# Designing a minibinder against an actinomycete bS18 acetyltransferase

The binder covered a stretch of β-strands and adjoining loops and helices on [ribosomal protein bS18]-alanine N-acetyltransferase from Actinomycetes, a surface mixing aromatic rings, carboxylates and arginines. Every structure and binding outcome here came from prediction, and nothing was measured.

Target sequence: MTAHSEPLTVGGLTRADAQRCAELEAQLFDGDDPWPAAAFHRELASAHNHYVGARVGETLVGYAGISRLGRTPPYEYEVHTIGVDPAYQGRGIGRRLLDELLTFADGGAVYLEVRTDNEAAIGLYASVGFERIGLRRRYYRVSGADAYTMRREPT

Starting 92-residue binder: MNLDEVVMSVEEIEKLPNEELREAVLEKAEEFEEEFGEPPTLRIYEEDPGFITVLMYDSNGQLLASDTFELIEDEESGDIIVKPWPPRHAYL

The two are predicted to dock like this:
């Protein structure tokens, strides 16, 4: 049995990653309006956004993005998506990606939406200071699932 | 569309230039009021060409919700079609 030898690296997401991100979105968020590659292309082109990817060797196994809200300071931030390949979950990759987004937010307030029954994600967000502040009913229109809005206070 | 950043109450929605955008924003404002018990203050701006972001604040000035819409011009009719941007996703 060979142990995992390839290192985890986290770095900027690029346009070449968009198709792989869309494939992961479809796998992770079936019924919750997964993002197509065109959405990732648009997000990556925007100066207000910061997208990172996690790789094991050369394989992209996770992605995350955050957006700066508004045109003038003080800025607030919104997490747009975080996904980790199911084969690589449970290894702290999601936390590593979230930490990169929080670093980009530089102490500003951060908002997100998360499916109400995703206890693992809610637990992760709570562990870094997010609190539930609201409910978006039928936020995911195909599945009909609700989402919580969560907010992390400025630090 | 070329929309400058505006801050308005829900009663001022007619300041938005497009009827479908007004309807989309009003739907979100109604959802806000149902959840938080008061209408939002709206901050609306074109985040990037063809993408309108709506930020919704409570009476204390705290941001509680945001939504983004894609505006697509129908080349045959010239009408503006307003589509919600894909929703935010939970980590799994």
């Amino acid at each position: 049995m060979t142990a995992h030898s390839e290192p985890l690296t986290v770095g900027g997401l690029t346009r070449a990653d968009a198709q792989r991100c869309a494939e992961l979105e479809a796998q992770l968020f079936d019924g919750d309006d997964p993002w197509p590659a065109a959405a990732f292309h648009r997000e990556l082109a925007s100066a207000h956004n910061h997208y990172v990817g996690a790789r094991v060797g050369e394989t992209l196994v996770g992605y995350a993005g955050i957006s700066r809200l508004g045109r003038t300071p003080p800025y607030e931030y919104e997490v747009h998506t975080i996904g980790v390949d199911p084969a690589y979950q449970g290894r702290g990759i999601g936390r590593r990606l979230l930490d990169e987004l929080l670093t980009f937010a530089d102490g500003g307030a951060v908002y997100l939406e998360v499916r109400t029954d995703n206890e693992a994600a809610i637990g992760l967000y709570a562990s870094v200071g997010f609190e539930r502040i609201g409910l978006r009913r039928r936020y995911y229109r195909v599945s009909g699932a609700d989402a919580y809005t969560m907010r992390r206070e400025p630090t | 569309m070329n929309l400058d950043e505006v801050v308005m109450s829900v009663e001022e929605i007619e300041k938005l230039p497009n009827e479908e955008l007004r309807e989309a924003v009003l739907e979100k404002a109604e959802e806000f009021e149902e959840e938080f018990g008061e209408p939002p203050t709206l901050r609306i701006y074109e985040e990037d060409p063809g993408f309108i972001t709506v930020l919704m604040y409570d009476s204390n000035g705290q941001l509680l919700a945001s939504d983004t819409f894609e505006l697509i011009e129908d080349e045959e009719s010239g009408d503006i079609i307003v589509k919600p941007w894909p929703p935010r996703h939970a980590y799994l």

Each mutant was built on, and compared with, the best design so far, called the reference.

## p.Leu55Phe

The binder's Leu55, in its third strand, packed against target Leu69. With phenylalanine in its place, binding would probably be compromised. The ring still met Leu69, but the binder's Glu47 lost its bonds to target Arg42 and His48. The extra bulk may have shifted the neighbouring strand.

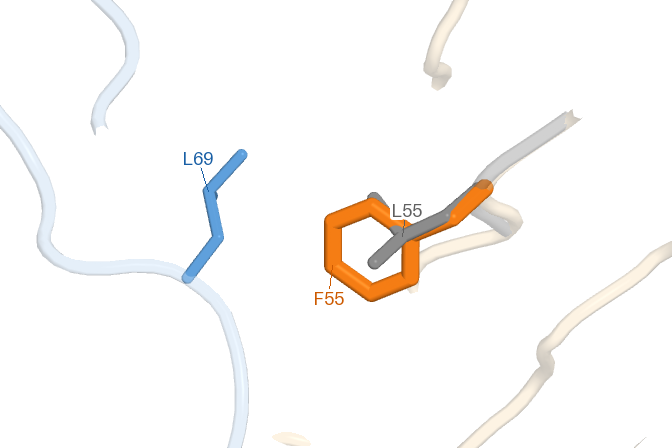
The p.Leu55Phe edit beside target Leu69, with the old side chain gray, the new one orange and target residues blue. Each close-up shows one of several predicted models, with close polar atoms joined by dashes; the text counts only contacts that most of the models share.

## p.Asp48Tyr

In the binder's second strand, Asp48 formed a salt bridge with target Arg42 and a hydrogen bond with Ser46. With p.Asp48Tyr, the binder was predicted to hold about as tightly. Tyrosine lay against target Arg42, Ser46 and His48 and hydrogen-bonded to Glu43 and Asn49, perhaps only replacing what was lost.

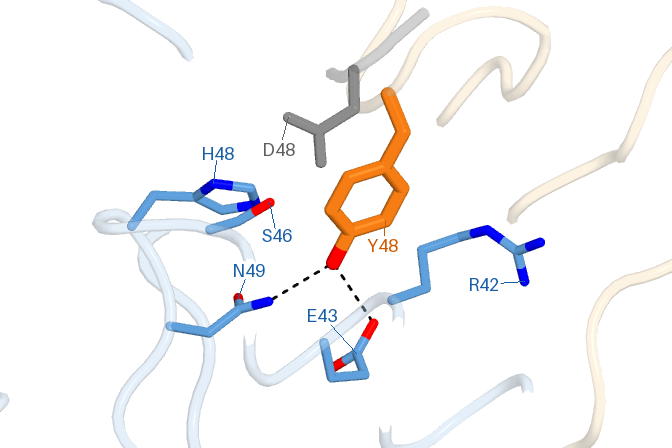
The p.Asp48Tyr edit with target Arg42, Glu43, Ser46, His48 and Asn49.

## p.Glu35Leu

From the binder's first helix, Glu35 touched target Leu135 and hydrogen-bonded to its backbone. The modelled interaction suffered in the p.Glu35Leu mutant. Leucine rested on target Arg137 instead, and its inability to hydrogen-bond probably explained the loss.

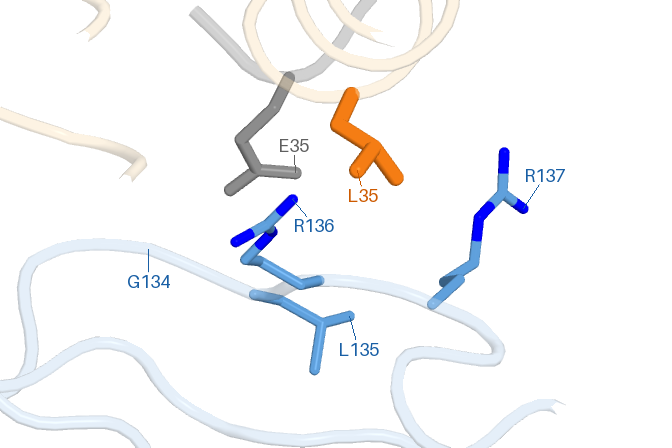
The p.Glu35Leu edit with target Gly134, Leu135, Arg136 and Arg137.

## p.Leu63Val

Leu63, in a binder loop, leaned on target Glu76 and Tyr111. Following p.Leu63Val, predicted binding was reduced. Valine kept both partners, so the contacts gave no clear explanation, though a shorter side chain may have filled the space less well.

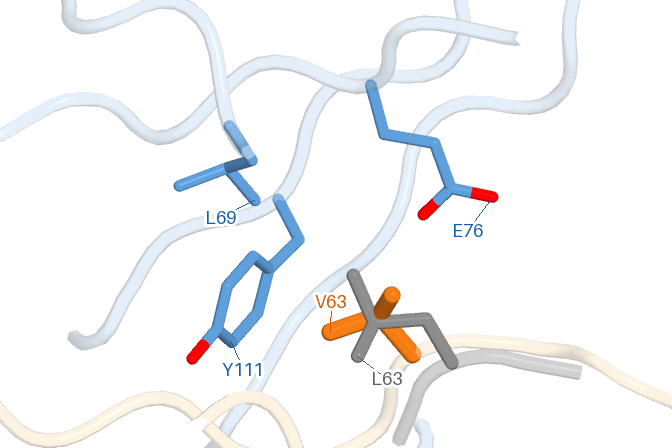
The p.Leu63Val edit with target Leu69, Glu76 and Tyr111.

## p.Phe51Trp

The binder's third-strand Phe51 lay against target Arg42. The computed interface of p.Phe51Trp was about as good as that of the reference. Tryptophan made the same contact, suggesting that either aromatic face suited the arginine.

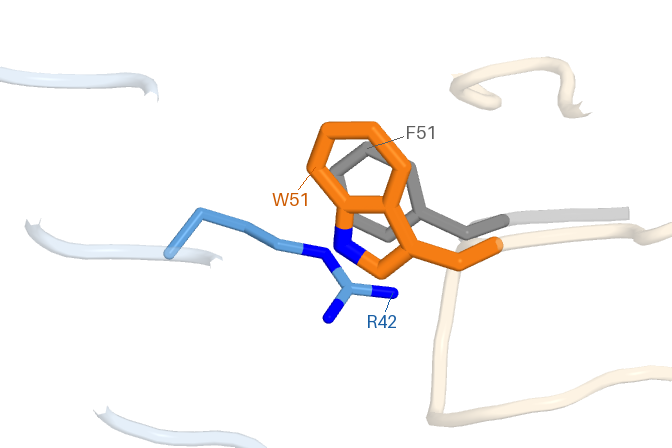
The p.Phe51Trp edit beside target Arg42.

## p.Glu47Ser

Glu47, in the binder's second strand, paired with target Arg42 and hydrogen-bonded through its backbone to His48. Next to the reference, p.Glu47Ser was predicted to bind better, and it became the new reference.

Serine only grazed target His48, and the binder's Asp48 also lost its salt bridge to Arg42. Farther away, the binder's Arg88 gained one with target Glu113 but drew near the like charge of Arg136. These contacts did not readily explain the gain, but they suggested that the lost ion pairs had been worth little.

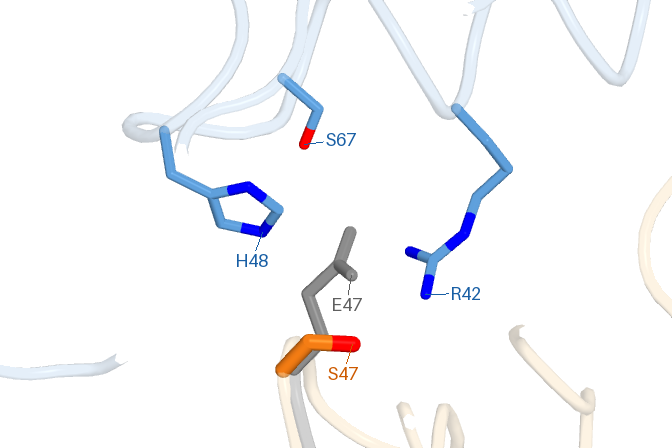
The p.Glu47Ser edit with target Arg42, His48 and Ser67.

## p.Glu35Asp

In the new reference, the binder's Glu35 touched target Gly134 and Leu135 and still bonded to the Leu135 backbone. If it were shortened to aspartate, binding would probably be little changed. Aspartate settled against target Arg136 and Arg137, hydrogen-bonding to the latter's backbone. Taken with the leucine result, this suggested that a backbone hydrogen bond mattered more than which residue supplied it.

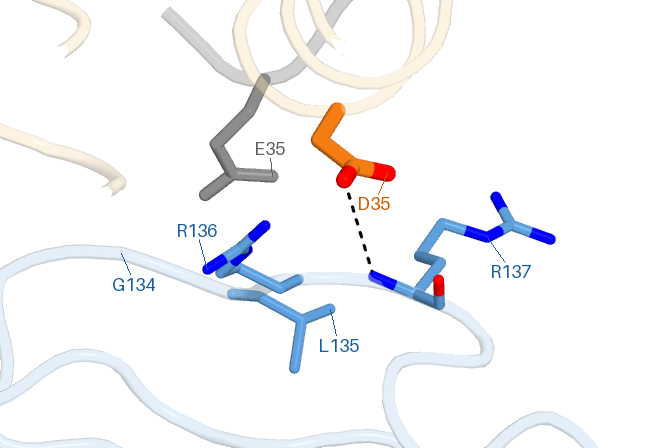
The p.Glu35Asp edit with target Gly134, Leu135, Arg136 and Arg137.

## p.Tyr91Val

Tyr91, in the binder's C-terminal tail, contacted target Leu28, Phe29 and Asn118 and paired backbone to backbone with Ile82. With p.Tyr91Val, the binder appeared in the model to bind just as tightly. Valine kept only the Phe29 contact and the backbone pairing, so the large ring seemed dispensable.

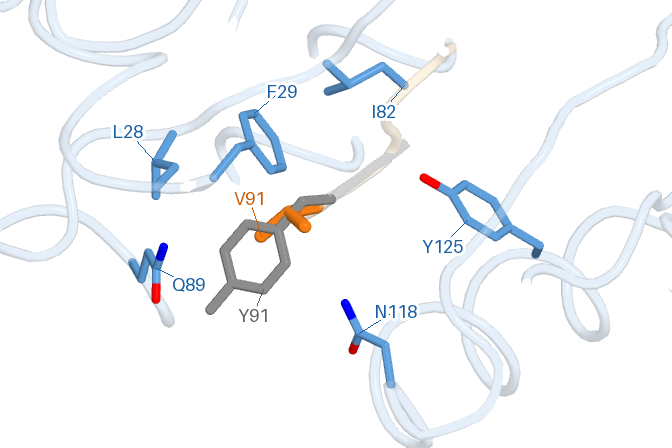
The p.Tyr91Val edit with target Leu28, Phe29, Ile82 and Asn118.

## p.Thr68Glu

Thr68, in the binder's fourth strand, had no consistent contact with the target. The predicted interaction was essentially unaffected by p.Thr68Glu. Glutamate formed a salt bridge with target Arg42 but also approached Glu43, and attraction and repulsion may have cancelled.

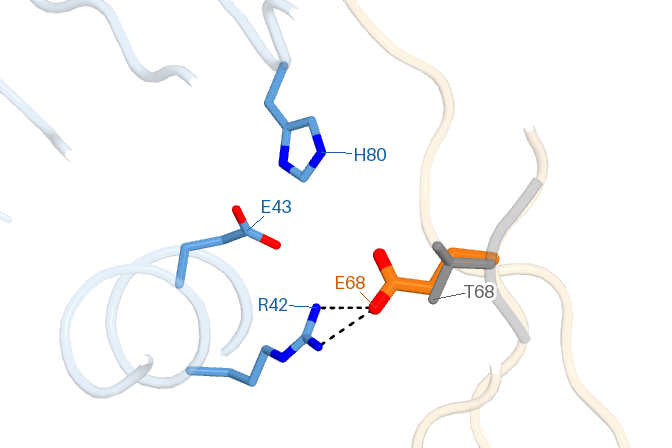
The p.Thr68Glu edit with target Arg42, Glu43 and His80.

## p.Arg88Pro

The binder's tail residue Arg88 formed salt bridges with target Glu78 and Glu113, packed against His80 and sat near Arg136. Its backbone hydrogen-bonded to target Tyr139 and Tyr140. Following p.Arg88Pro, computed binding was reduced. Proline retained only the His80 contact and the Tyr139 bond, probably leaving the two glutamates without a countercharge.

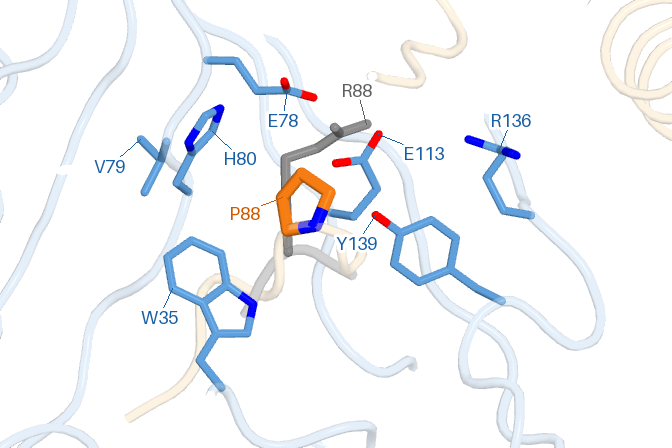
The p.Arg88Pro edit with target Glu78, His80, Glu113 and Tyr139.

## p.Arg88Asp

This edit reversed the charge of the same binder arginine, which bridged target Glu78 and Glu113. The modelled interface was worse than that of the reference. Aspartate touched only target Tyr139. Since both replacements lost the salt bridges, this acidic site seemed to need a long, positive side chain.

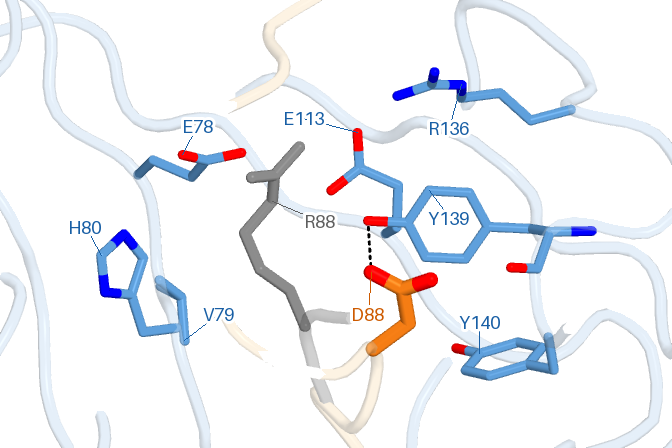
The p.Arg88Asp edit with target Glu78, His80, Glu113, Tyr139 and Tyr140.

## p.Leu92Ser

The binder's last residue, Leu92, nestled against target Ile82, Gly94, Leu124 and Tyr125. Next to the reference, p.Leu92Ser was predicted to bind about equally well. The tail rearranged, bringing serine against target Leu28 and Phe29 with a backbone hydrogen bond to Gln89. This alternative placement may have offset the lost hydrophobic packing.

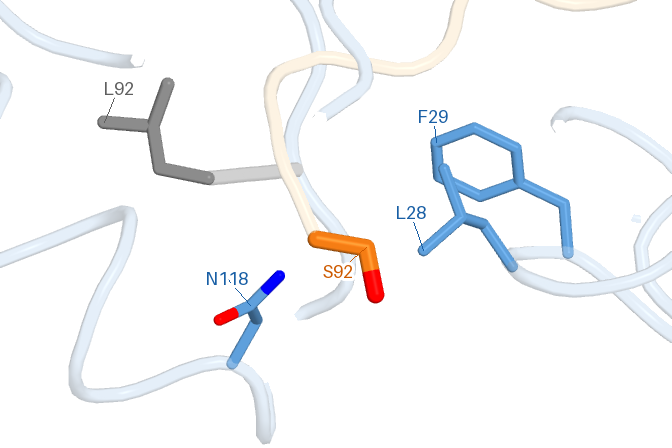
The p.Leu92Ser edit with target Leu28, Phe29 and Asn118, the old binder superimposed on the new pose.

## p.Tyr91Asp

The binder's Tyr91 still lay against target Leu28, Phe29 and Asn118, its backbone paired with Ile82. If it were changed to aspartate, binding would probably be improved, and this mutant became the reference.

Aspartate gave up those packing contacts for one with target Arg115, hydrogen-bonding to that residue's backbone and to Asn118. Valine had also removed the ring, without benefit, so the gain probably came from these new polar bonds.

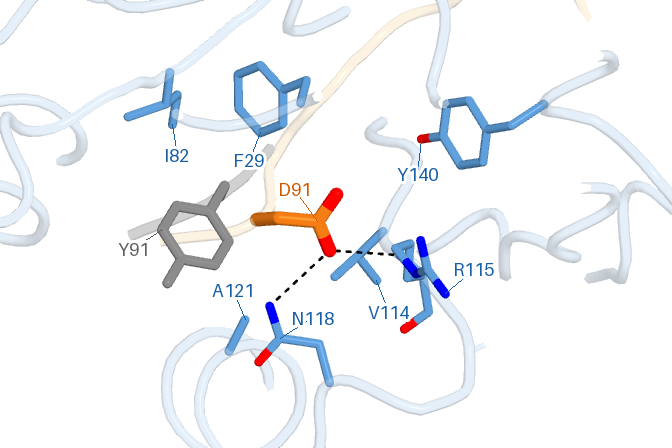
The p.Tyr91Asp edit with target Phe29, Ile82, Arg115 and Asn118.

## p.His89Phe

His89, in the binder's tail, sat against target Phe29 and Tyr140 and hydrogen-bonded to Glu25 and the Asp32 backbone. Its own backbone paired with target His80 and Ile82. With p.His89Phe, the binder was predicted to bind less tightly. Phenylalanine kept the backbone pairing and added packing with target Asp32, Pro34 and Trp35, but lost both side-chain hydrogen bonds. The extra packing apparently could not replace them.

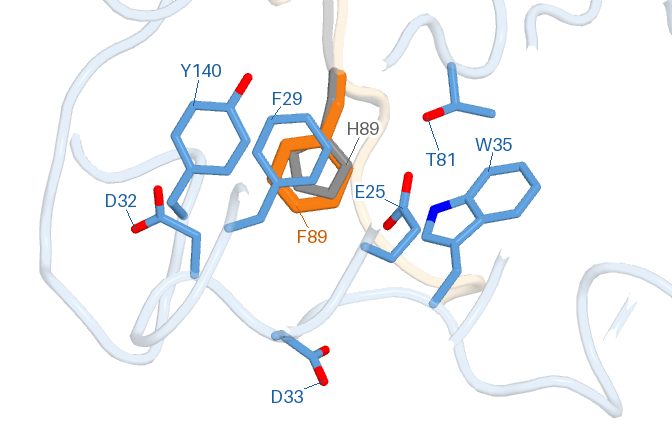
The p.His89Phe edit with target Glu25, Phe29, Asp32, Trp35 and Tyr140.

## p.His89Tyr

This edit put a hydroxyl-bearing ring in place of the binder histidine that bonded to target Glu25 and Asp32. The computed interaction suffered. Tyrosine reached the backbones of target Asp32 and Asp33 but, like phenylalanine, made no bond to Glu25. That shared loss, or the larger ring, was the likely cause.

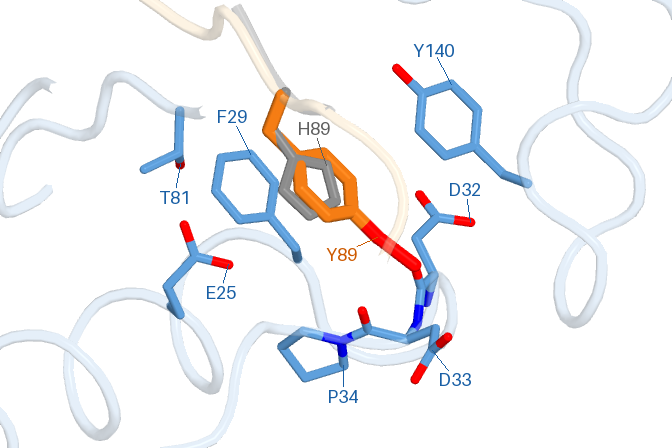
The p.His89Tyr edit with target Glu25, Phe29, Asp32, Asp33 and Tyr140.

## p.Pro86Asn

Pro86, earlier in the binder's tail, rested on target Trp35. Following p.Pro86Asn, predicted binding was reduced. Asparagine hardly reached the tryptophan. Proline packs well against aromatic faces and restricts the backbone, and either property may have been missed.

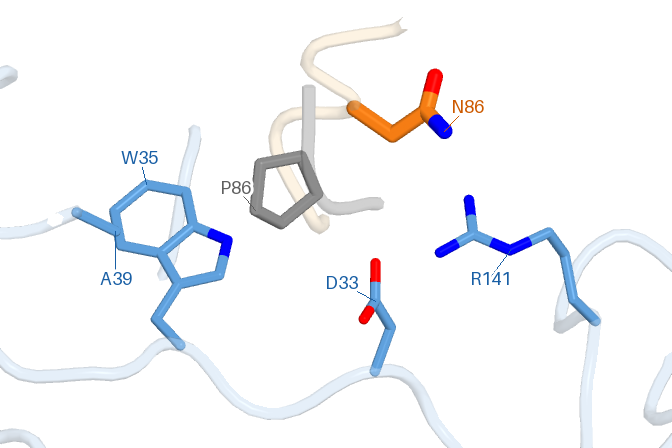
The p.Pro86Asn edit with target Asp33, Trp35, Ala39 and Arg141.

## p.Asp48Ser

By now, the binder's Asp48 hydrogen-bonded to target Ser46 and His48 and packed against the latter. The modelled interface of p.Asp48Ser roughly equalled that of the reference. Serine made only glancing contact with either residue. As tyrosine had also been tolerated, this position seemed to contribute little.

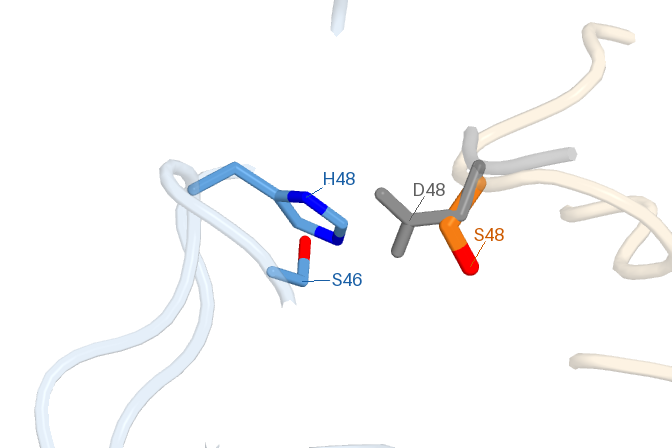
The p.Asp48Ser edit with target Ser46 and His48.

## The final design

The best design, p.Glu47Ser + p.Tyr91Asp, was predicted to bind far better than the starting binder, and its interface was modelled with confidence.

Final sequence: MNLDEVVMSVEEIEKLPNEELREAVLEKAEEFEEEFGEPPTLRIYESDPGFITVLMYDSNGQLLASDTFELIEDEESGDIIVKPWPPRHADL

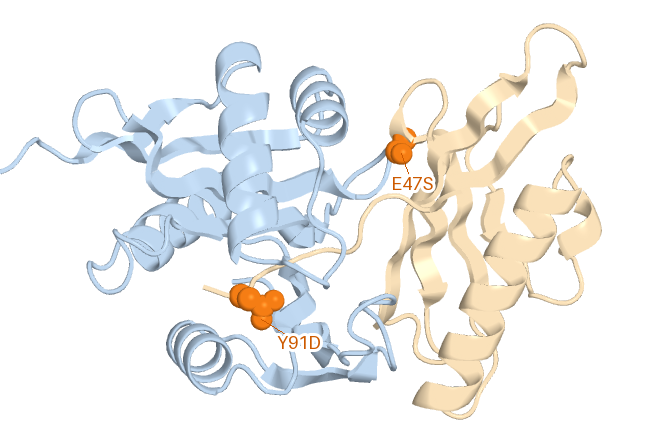
The final complex, with the target pale blue, the binder pale orange and side chains that differ from the start as orange spheres.

## What the predictions favored

The binder's tail appeared to carry much of the interface. The predictions favored proline at 86 against target Trp35, arginine at 88 between target Glu78 and Glu113, histidine at 89 bonding to target Glu25, and aspartate at 91 beside target Arg115 and Asn118. Elsewhere on the binder, they favored serine over glutamate at 47, a carboxylate at 35 to meet the target backbone, and leucine at 55 and 63 against target Leu69 and Tyr111 respectively.

Binder positions 48, 51, 68 and 92 tolerated the substitutions tried, and an added salt bridge to target Arg42 brought no predicted gain. The predictions argued against removing the positive charge at binder position 88, enlarging the ring at 89, replacing the proline at 86, making 35 hydrophobic, adding bulk at 55 or shortening 63.